# A nanobody against a bacterial DUF4288 protein

The target is a bacterial DUF4288 domain-containing protein, and the sequence used here may be one domain of it. The site lies across strands rich in aromatic side chains, bordered by helices and largely polar loops.

Target sequence: MTYSKNVAPYGWYVASYLLRFVELDQSGNDDPEKRFISWENTVLIKAQNLDEAYDKTVEIALAATEPYKGGEDGVNMQWVFEGLTDILPIYEELGDGAEIMWAEYGPRKLRNIRKRIREKSEMYQ

Starting nanobody (VHH): QLQLVESGGGLVQAGGSLRLSCTASGSANSMGWFRQGPGKEREFVASITWIGGNTYYVDSVKGRFTISRDNAKNTLYLQMNSLKSEDTAVYYCAAFVQPGLAPDAHWGKGTRVTVSS

Structure prediction before any mutation:
């Protein structure tokens, strides 16, 4: 047995969290039917266990949520923390080629699998 | 400082077309269009994701508006066809840039579109 479930043998976790963009002076900012821009960040976390990794991820996310004035008109804005979307232990030692995340997809037509593929030139900003 | 400059607004008769442009002074990751009609709050119109070029539209413009971007020119477009009086609004370009822990959200000054009957 080379690993335990939910335990990172080398102390690293990968975690993802969602931020929601809010114009603070608008109505309906708590309306679940209203559309909001959202952003998902993924971070590496060093921790002794999953509970610590979770708490550290929350601290990181909250550091991004200070209200500010943005745009030409100085609109009151905030990225609001919504929560974690995932947290996984990394079972391999970090290094070139280490697997840190995976995802399984249900069966799909080959053409739809291929729609996700991007050329090297498309990876640049 | 990222700056966004919208252009292409104007007066157009119902049923007509306009093409809006938004040029960013630097690289932007995700971009979209919002609009604010008279006496209304700013609403989402369309967006295009950085990865995959996926497009999203508010229901009232589907089939009439087309969003696109030219990454080499840092330019976002909105082709607006079959315009209706309810499309009258100031149209704002929005961009998101990854500056660290939080994405930085930017808005342009807007370009006015007036649709007359």
């Amino acid at each position: 047995m080379t690993y335990s479930k939910n335990v990172a043998p080398y102390g690293w976790y990968v975690a993802s969290y969602l931020l929601r963009f809010v114009e603070l002076d608008q109505s309906g900012n708590d309306d679940p039917e209203k559309r909001f821009i959202s952003w998902e960040n993924t971070v590496l976390i060093k921790a002794q266990n999953l509970d610590e990794a979770y708490d550290k991820t929350v601290e990181i996310a909250l550091a991004a949520t200070e209200p500010y004035k943005g745009g030409e008109d100085g609109v009151n804005m905030q990225w609001v923390f919504e929560g974690l979307t995932d947290i996984l232990p990394i079972y391999e030692e970090l290094g070139d080629g280490a697997e840190i995340m995976w995802a399984e997809y249900g069966p799909r037509k080959l053409r739809n699998i291929r729609k996700r593929i991007r050329e090297k030139s498309e990876m640049y900003q | 400082q990222l700056q966004l400059v919208e252009s292409g607004g104007g007066l157009v008769q119902a049923g007509g077309s306009l093409r809006l442009s938004c040029t960013a002074s630097g690289s932007a990751n995700s971009m979209g269009w919002f609009r604010q009609g008279p006496g209304k709050e700013r609403e989402f119109v369309a967006s295009i994701t950085w990865i995959g070029g996926n497009t999203y539209y508010v229901d009232s413009v589907k089939g009439r508006f087309t969003i696109s971007r030219d990454n080499a020119k840092n330019t976002l477009y909105l082709q607006m066809n079959s315009l209706k009086s309810e499309d009258t609004a100031v149209y704002y370009c929005a961009a998101f840039v990854q500056p660290g822990l939080a994405p930085d959200a930017h808005w342009g000054k807007g370009t006015r579109v007036t649709v007359s009957s």

All structures and binding effects described here come from computational prediction, not measurement. Numbering is sequential along each chain and follows no antibody scheme. Mutations always belong to the binder, and each variant is built from and compared with the incumbent, the best design so far.

## The aromatic face and the CDR3 loop

The first variant combines p.Asn29Ser and p.Phe96Leu. Asn29 grazes target Trp39 and Gln125, while Phe96 rests against target Phe21, Ile37, Trp39 and Trp79. The predicted consequence for complex formation is a loss. No reliable pose emerges; leucine may be too small to replace the ring, although the mutations are not tested separately.

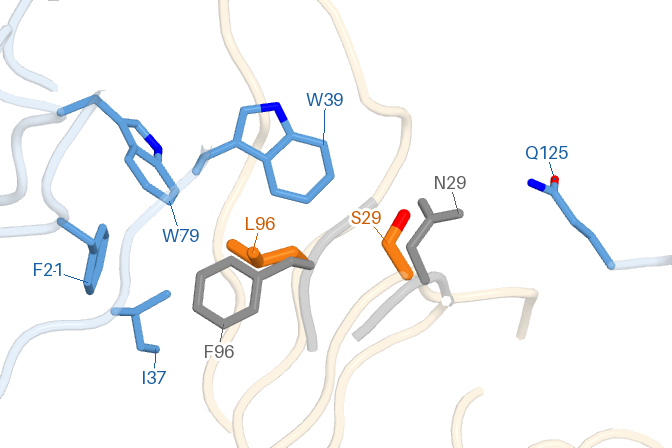
Close-up of p.Phe96Leu and p.Asn29Ser, old side chains gray and new ones orange, with target Phe21, Ile37, Trp39, Trp79 and Gln125 in blue. The close-ups each come from a single predicted structure, whose polar contacts are dashed; the description keeps to bonds found in a majority of the models.

Next, p.Asn29Ser is paired with p.Leu101Met. Leu101 touches target Ile60 and forms a backbone hydrogen bond to target Asn41. So edited, the binder is expected to bind about as strongly. Met101 keeps these contacts, and Ser29 meets target Trp39. Since serine is tolerated here, Leu96 is the likelier cause of the previous loss.

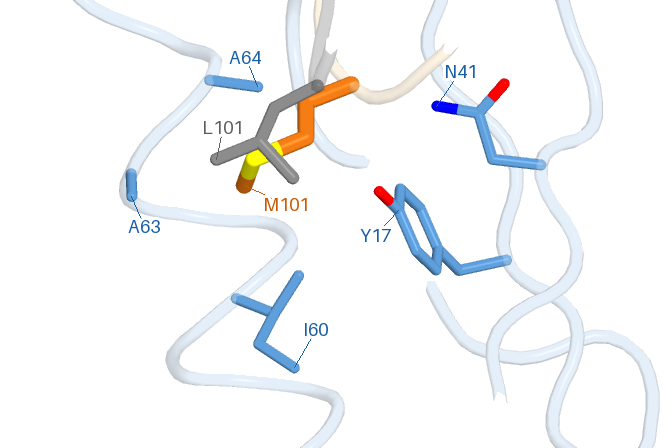
Mutation p.Leu101Met with target Tyr17, Asn41, Ile60, Ala63 and Ala64.

Another variant carries p.Gly52Leu, p.Leu101Trp, p.Ala102Leu and p.Pro103Gly. Gly52 brushes target Arg118, and Leu101 and Ala102 meet the target helix at Ile60 and Ala64. Pro103 lies against target Trp39 and Trp79, its backbone hydrogen-bonded to the latter. The set seems to diminish predicted affinity. The binder cannot be placed confidently, but crowding at the helix or a loop loosened by glycine could be responsible.

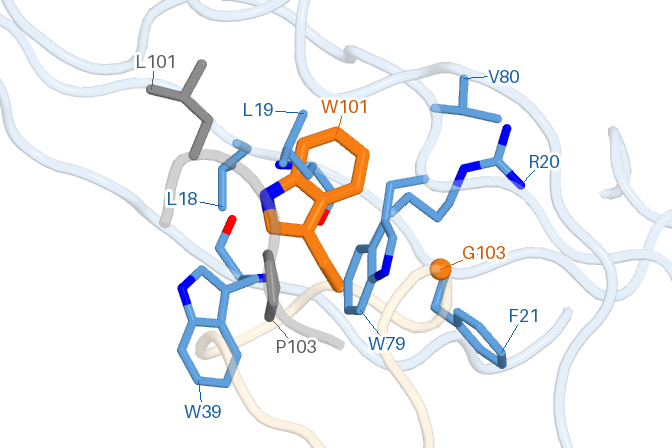
Mutations p.Leu101Trp and p.Pro103Gly, laid onto the incumbent's pose, near target Leu19, Phe21, Trp39 and Trp79.

Mutations p.Asn29Gln, p.Ile51Asp, p.Pro103Ile and p.Asp104Phe follow. Asn29 and Pro103 sit as before, Ile51 leans on target Arg118, and Asp104 has no steady partner. They render the modelled binder neither appreciably more nor less potent. Gln29 meets target Trp39, Asp51 forms a salt bridge with target Arg118, and Ile103 preserves proline's contacts, so that ring appears dispensable. A backbone hydrogen bond gained between Ala105 and target Tyr68 may offset the one lost between Leu101 and target Asn41.

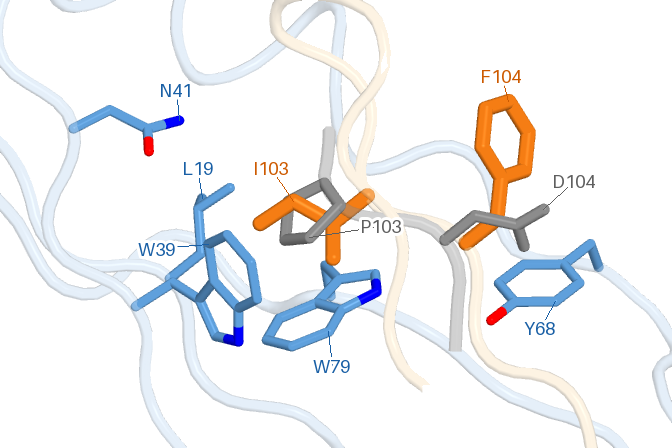
Mutations p.Pro103Ile and p.Asp104Phe with target Trp39, Asn41, Tyr68 and Trp79.

The pair p.Ser30Leu and p.Ala105Val alters a serine that grazes target Trp39 and an alanine resting on target Phe21. Assessed against the target, it shows a predicted gain in affinity and becomes the incumbent. Leu30 covers target Ile37 and Trp39, Val105 stays on target Phe21, and binder Phe44 now reaches target Ile37. Burial of more hydrophobic surface probably helps, though neither mutation can be credited alone.

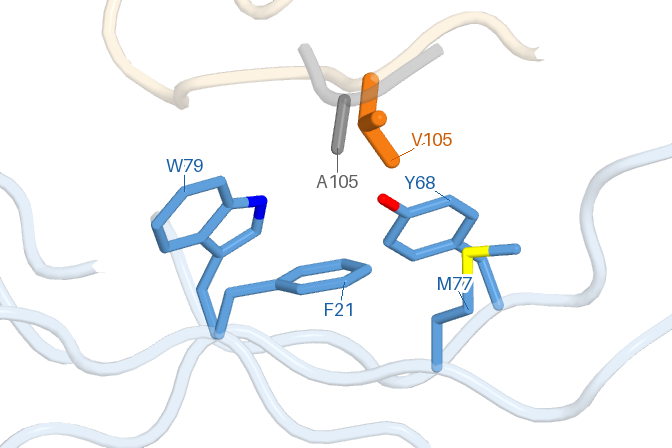
Mutation p.Ala105Val with target Phe21, Tyr68, Met77 and Trp79.

## Around target Phe21 and Trp79

Mutations p.Asn54Thr and p.Phe96Asp change an asparagine without steady contacts and the ring on the target's aromatic face. The computed consequence for complex formation is a large loss. No dependable pose remains, plausibly because burying a carboxylate among hydrophobic side chains is costly.

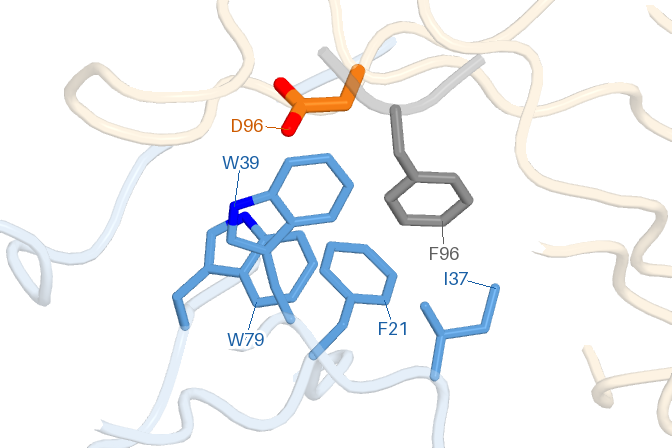
Mutation p.Phe96Asp with target Phe21, Ile37, Trp39 and Trp79.

The next variant joins p.Ser47Asp to p.Val105Ile. Ser47 skims target Ile37, and Val105 sits on target Phe21. With these mutations, the binder is expected to bind less strongly. Its placement is uncertain; either charge beside a hydrophobic residue or extra bulk at position 105 could interfere.

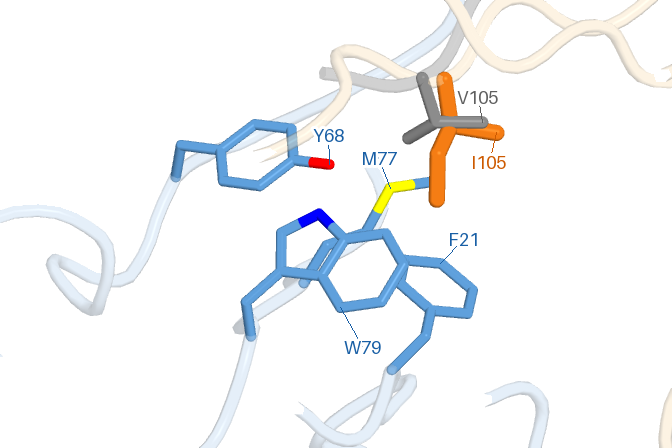
Mutation p.Val105Ile with target Phe21, Tyr68, Met77 and Trp79.

Both positions change again in p.Ser47Arg, p.Trp50Tyr, p.Leu101Val and p.Val105Leu. In this incumbent, Trp50 contacts target Gln125, while Leu101 only brushes target Tyr17, Asn41 and Ala64. The combination seems to diminish predicted affinity sharply. No trustworthy pose shows why, but the result again fits a dislike of charge at 47 or bulk at 105.

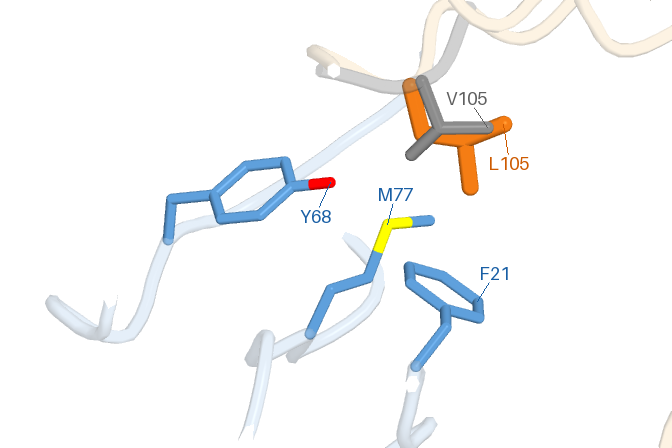
Mutation p.Val105Leu with target Phe21, Tyr68 and Met77.

Mutations p.Phe96Tyr and p.Pro103Leu alter residues that share target Trp39 and Trp79, with Pro103 now also touching target Leu19. They render the modelled binder less potent, and its pose is unresolved. Because isoleucine was tolerated at 103, suspicion falls on burial of the tyrosine hydroxyl, although leucine's different shape may also matter.

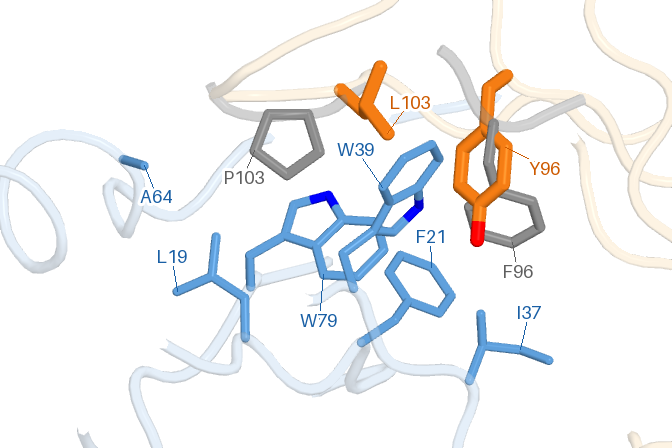
Mutations p.Pro103Leu and p.Phe96Tyr with target Leu19, Phe21, Ile37, Trp39 and Trp79.

Another variant combines p.Trp50Leu, p.Ile51His, p.Phe96Lys and p.Pro103Val. Trp50 rests on target Gln125, which Ile51 grazes, while Phe96 and Pro103 cover the aromatic face. The prediction is a large loss in affinity. There is no reliable complex to inspect, but a charge at position 96 is again a likely contributor.

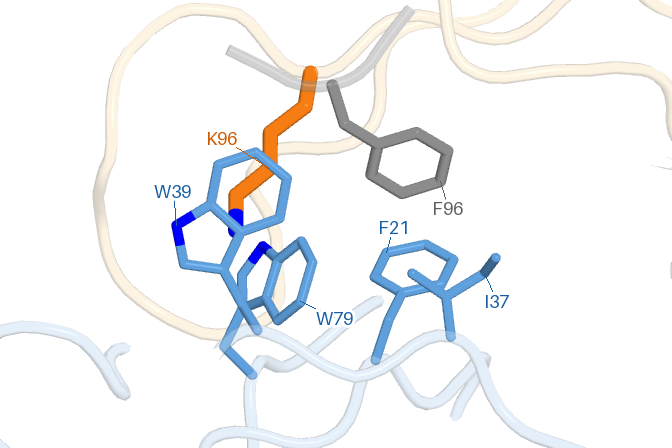
Mutation p.Phe96Lys, laid onto the incumbent's pose, with target Phe21, Ile37, Trp39 and Trp79.

## The rim and the neighbourhood of target Trp39

Mutations p.Trp50His and p.Ala102Met replace the partners of target Gln125 and Ala64, respectively. The predicted consequence for complex formation is essentially no difference. Each new side chain keeps its predecessor's contact, suggesting that these positions accept a range of sizes.

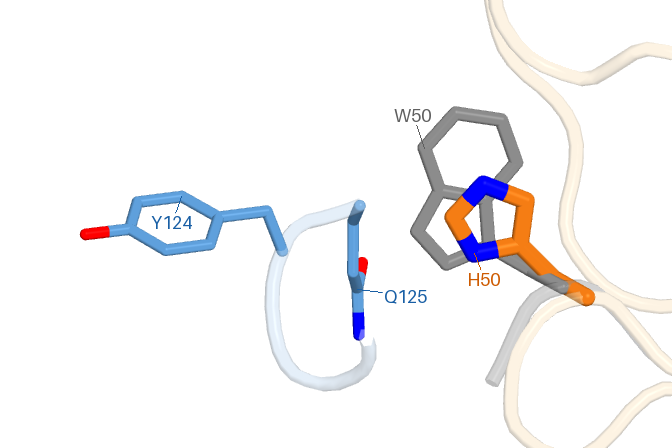
Mutation p.Trp50His with target Tyr124 and Gln125.

Next come p.Leu30Ser, p.Ala102Pro, p.Asp104Glu and p.Val105Ala. Leu30 covers target Ile37 and Trp39, Ala102 meets target Ala64, Asp104 skims target Tyr68 and Trp79, and Val105 touches target Phe21. So edited, the binder is expected to bind less strongly, and no clear pose forms. Undoing the earlier gain at 30 and 105 could suffice, though the other mutations may contribute.

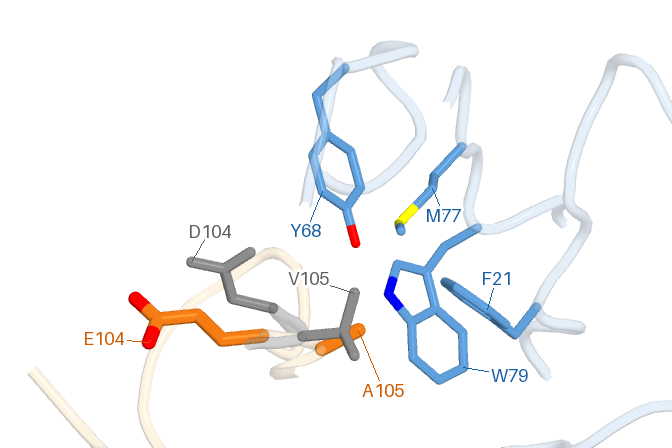
Mutations p.Val105Ala and p.Asp104Glu with target Phe21, Tyr68, Met77 and Trp79.

Mutations p.Ala28Pro and p.Gly52Thr affect an alanine with no steady partner and a glycine just reaching target Arg118. They seem to leave predicted affinity intact, and the incumbent stays. Neither position changes its contacts, probably because both are peripheral. Elsewhere, binder Trp107 gains target Glu23 while Leu30 loses target Ile37.

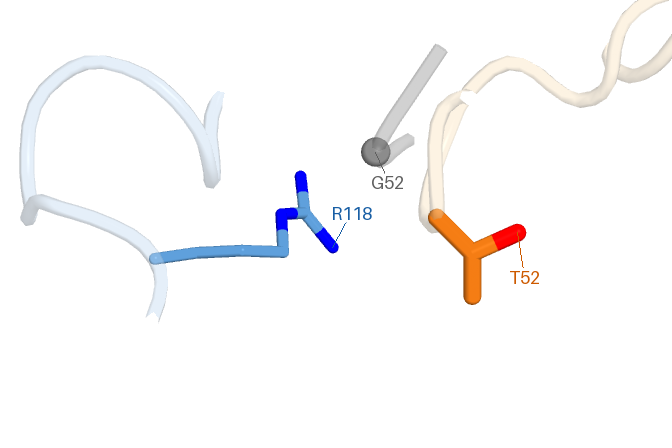
Mutation p.Gly52Thr with target Arg118.

The following variant carries p.Asn29Asp and p.Pro99Thr. Asn29 now lies against target Trp39, and Pro99 makes no lasting contact. The prediction is a large gain in affinity, making this the incumbent. Asp29 keeps the same partner and Thr99 still has none, so their own contacts do not explain the result. The loops may settle differently, since binder Ser27 gains target Gln125 and Leu101 presses against target Ala63 and Ala64.

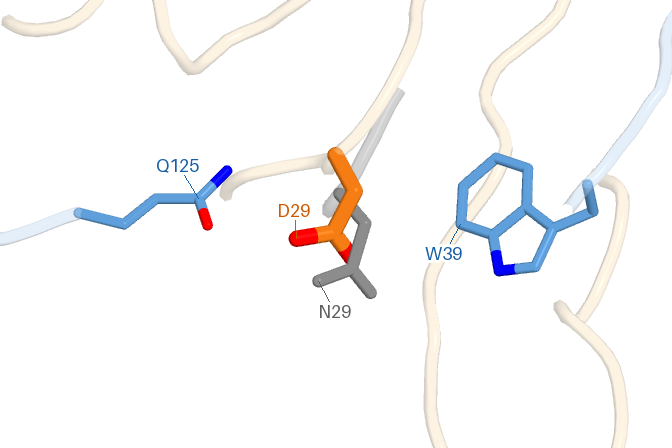
Mutation p.Asn29Asp with target Trp39 and Gln125.

Mutations p.Asp29Tyr and p.Val105Pro replace the aspartate on target Trp39 and a valine now nestled among target Phe21, Met77 and Trp79. The computed consequence for complex formation is a large loss. Tyr29 meets target Gln125 instead, Pro105 touches target Phe21 and Tyr68, and Leu30 leaves target Ile37 and Trp39. Poorer coverage of the hydrophobic face is the likely cost.

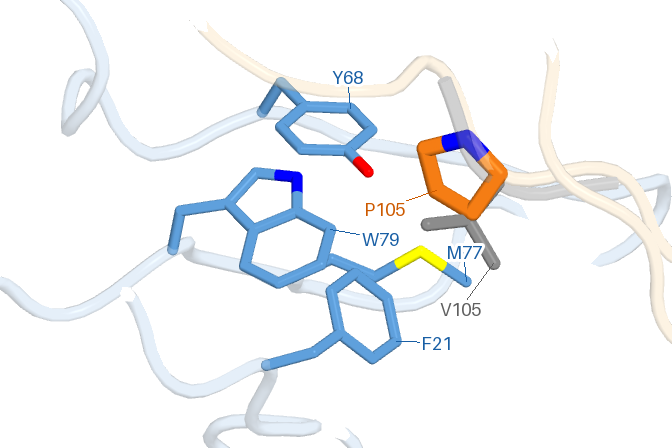
Mutation p.Val105Pro with target Phe21, Tyr68, Met77 and Trp79.

Another set comprises p.Ser27Ile, p.Ala28Ile, p.Ser47Phe and p.Phe96Ile. Binder Ser27 touches target Gln125, Ala28 and Ser47 lack steady partners, and Phe96 spans the aromatic face. This binder is expected to bind far less strongly. Phe47 reaches target Ile37, but Ile96 retains only target Trp39, from which Asp29 and Leu30 withdraw. Added hydrophobicity elsewhere apparently cannot replace the ring's broad fit.

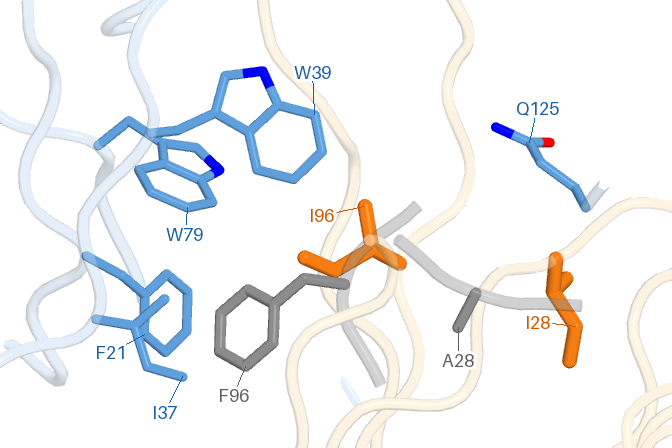
Mutations p.Phe96Ile and p.Ala28Ile with target Phe21, Ile37, Trp39, Trp79 and Gln125.

Mutations p.Ala28Pro, p.Thr49Ile, p.Ile51Ser and p.Asn54Thr come together. Of the old residues, only Ile51 has a steady contact, against target Arg118. The set seems to enhance predicted affinity and is carried forward. Ser51 hydrogen-bonds to target Arg118 and Trp107 gains target Val75, while Ser27 and Trp50 release target Gln125 and Leu30 loses target Ile37. A polar partner may suit the arginine, but Ser51 is not isolated, and the earlier Asp51 variant brought no net gain.

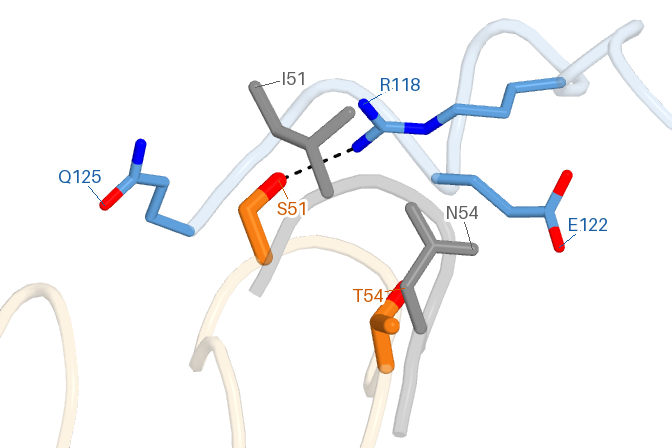
Mutations p.Ile51Ser and p.Asn54Thr with target Arg118, Glu122 and Gln125.

## The interface as a whole

This last incumbent is the best design, carrying p.Ala28Pro, p.Asn29Asp, p.Ser30Leu, p.Thr49Ile, p.Ile51Ser, p.Asn54Thr, p.Pro99Thr and p.Ala105Val. It is predicted to bind far better than the starting nanobody, with moderate confidence in the modelled interface.

Final sequence: QLQLVESGGGLVQAGGSLRLSCTASGSPDLMGWFRQGPGKEREFVASIIWSGGTTYYVDSVKGRFTISRDNAKNTLYLQMNSLKSEDTAVYYCAAFVQTGLAPDVHWGKGTRVTVSS

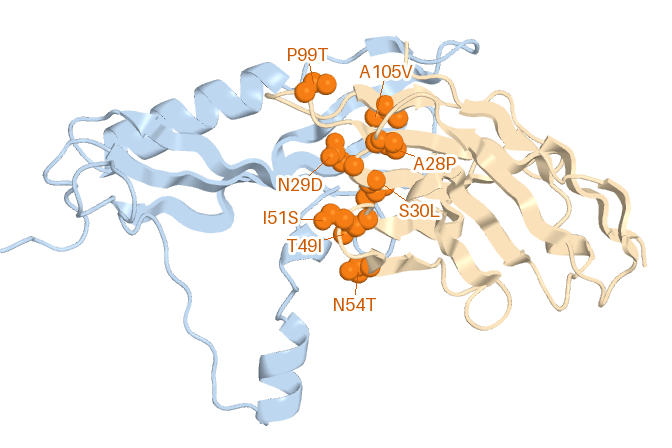
The final complex, with the target pale blue, the binder pale orange and side chains that differ from the start as orange spheres.

The predictions favor a closely fitted hydrophobic cover for target Phe21, Ile37, Trp39, Met77 and Trp79. At its center is binder Phe96: every variant replacing it fares worse, although each also carries other mutations. Around it, they favor leucine at 30, compact valine at 105, and proline or possibly isoleucine at 103, whose backbone bonds to target Trp79. Binder Gln98 and Trp107 also engage this face but are never varied.

At the rim, the favored design pairs Ser51 with target Arg118 and keeps Asp29 and Thr99 together. Untested salt bridges join binder Arg42, Asp59 and Lys109 to target Glu23, Arg35 and Glu72, respectively, while binder Lys62 sits near the like charge of target Arg35. Binder positions 50, 52, 101 and 102 allow some variation. The predictions argue against replacing Phe96, especially with a charged residue, and more tentatively against charge at 47 and proline or anything larger than valine at 105.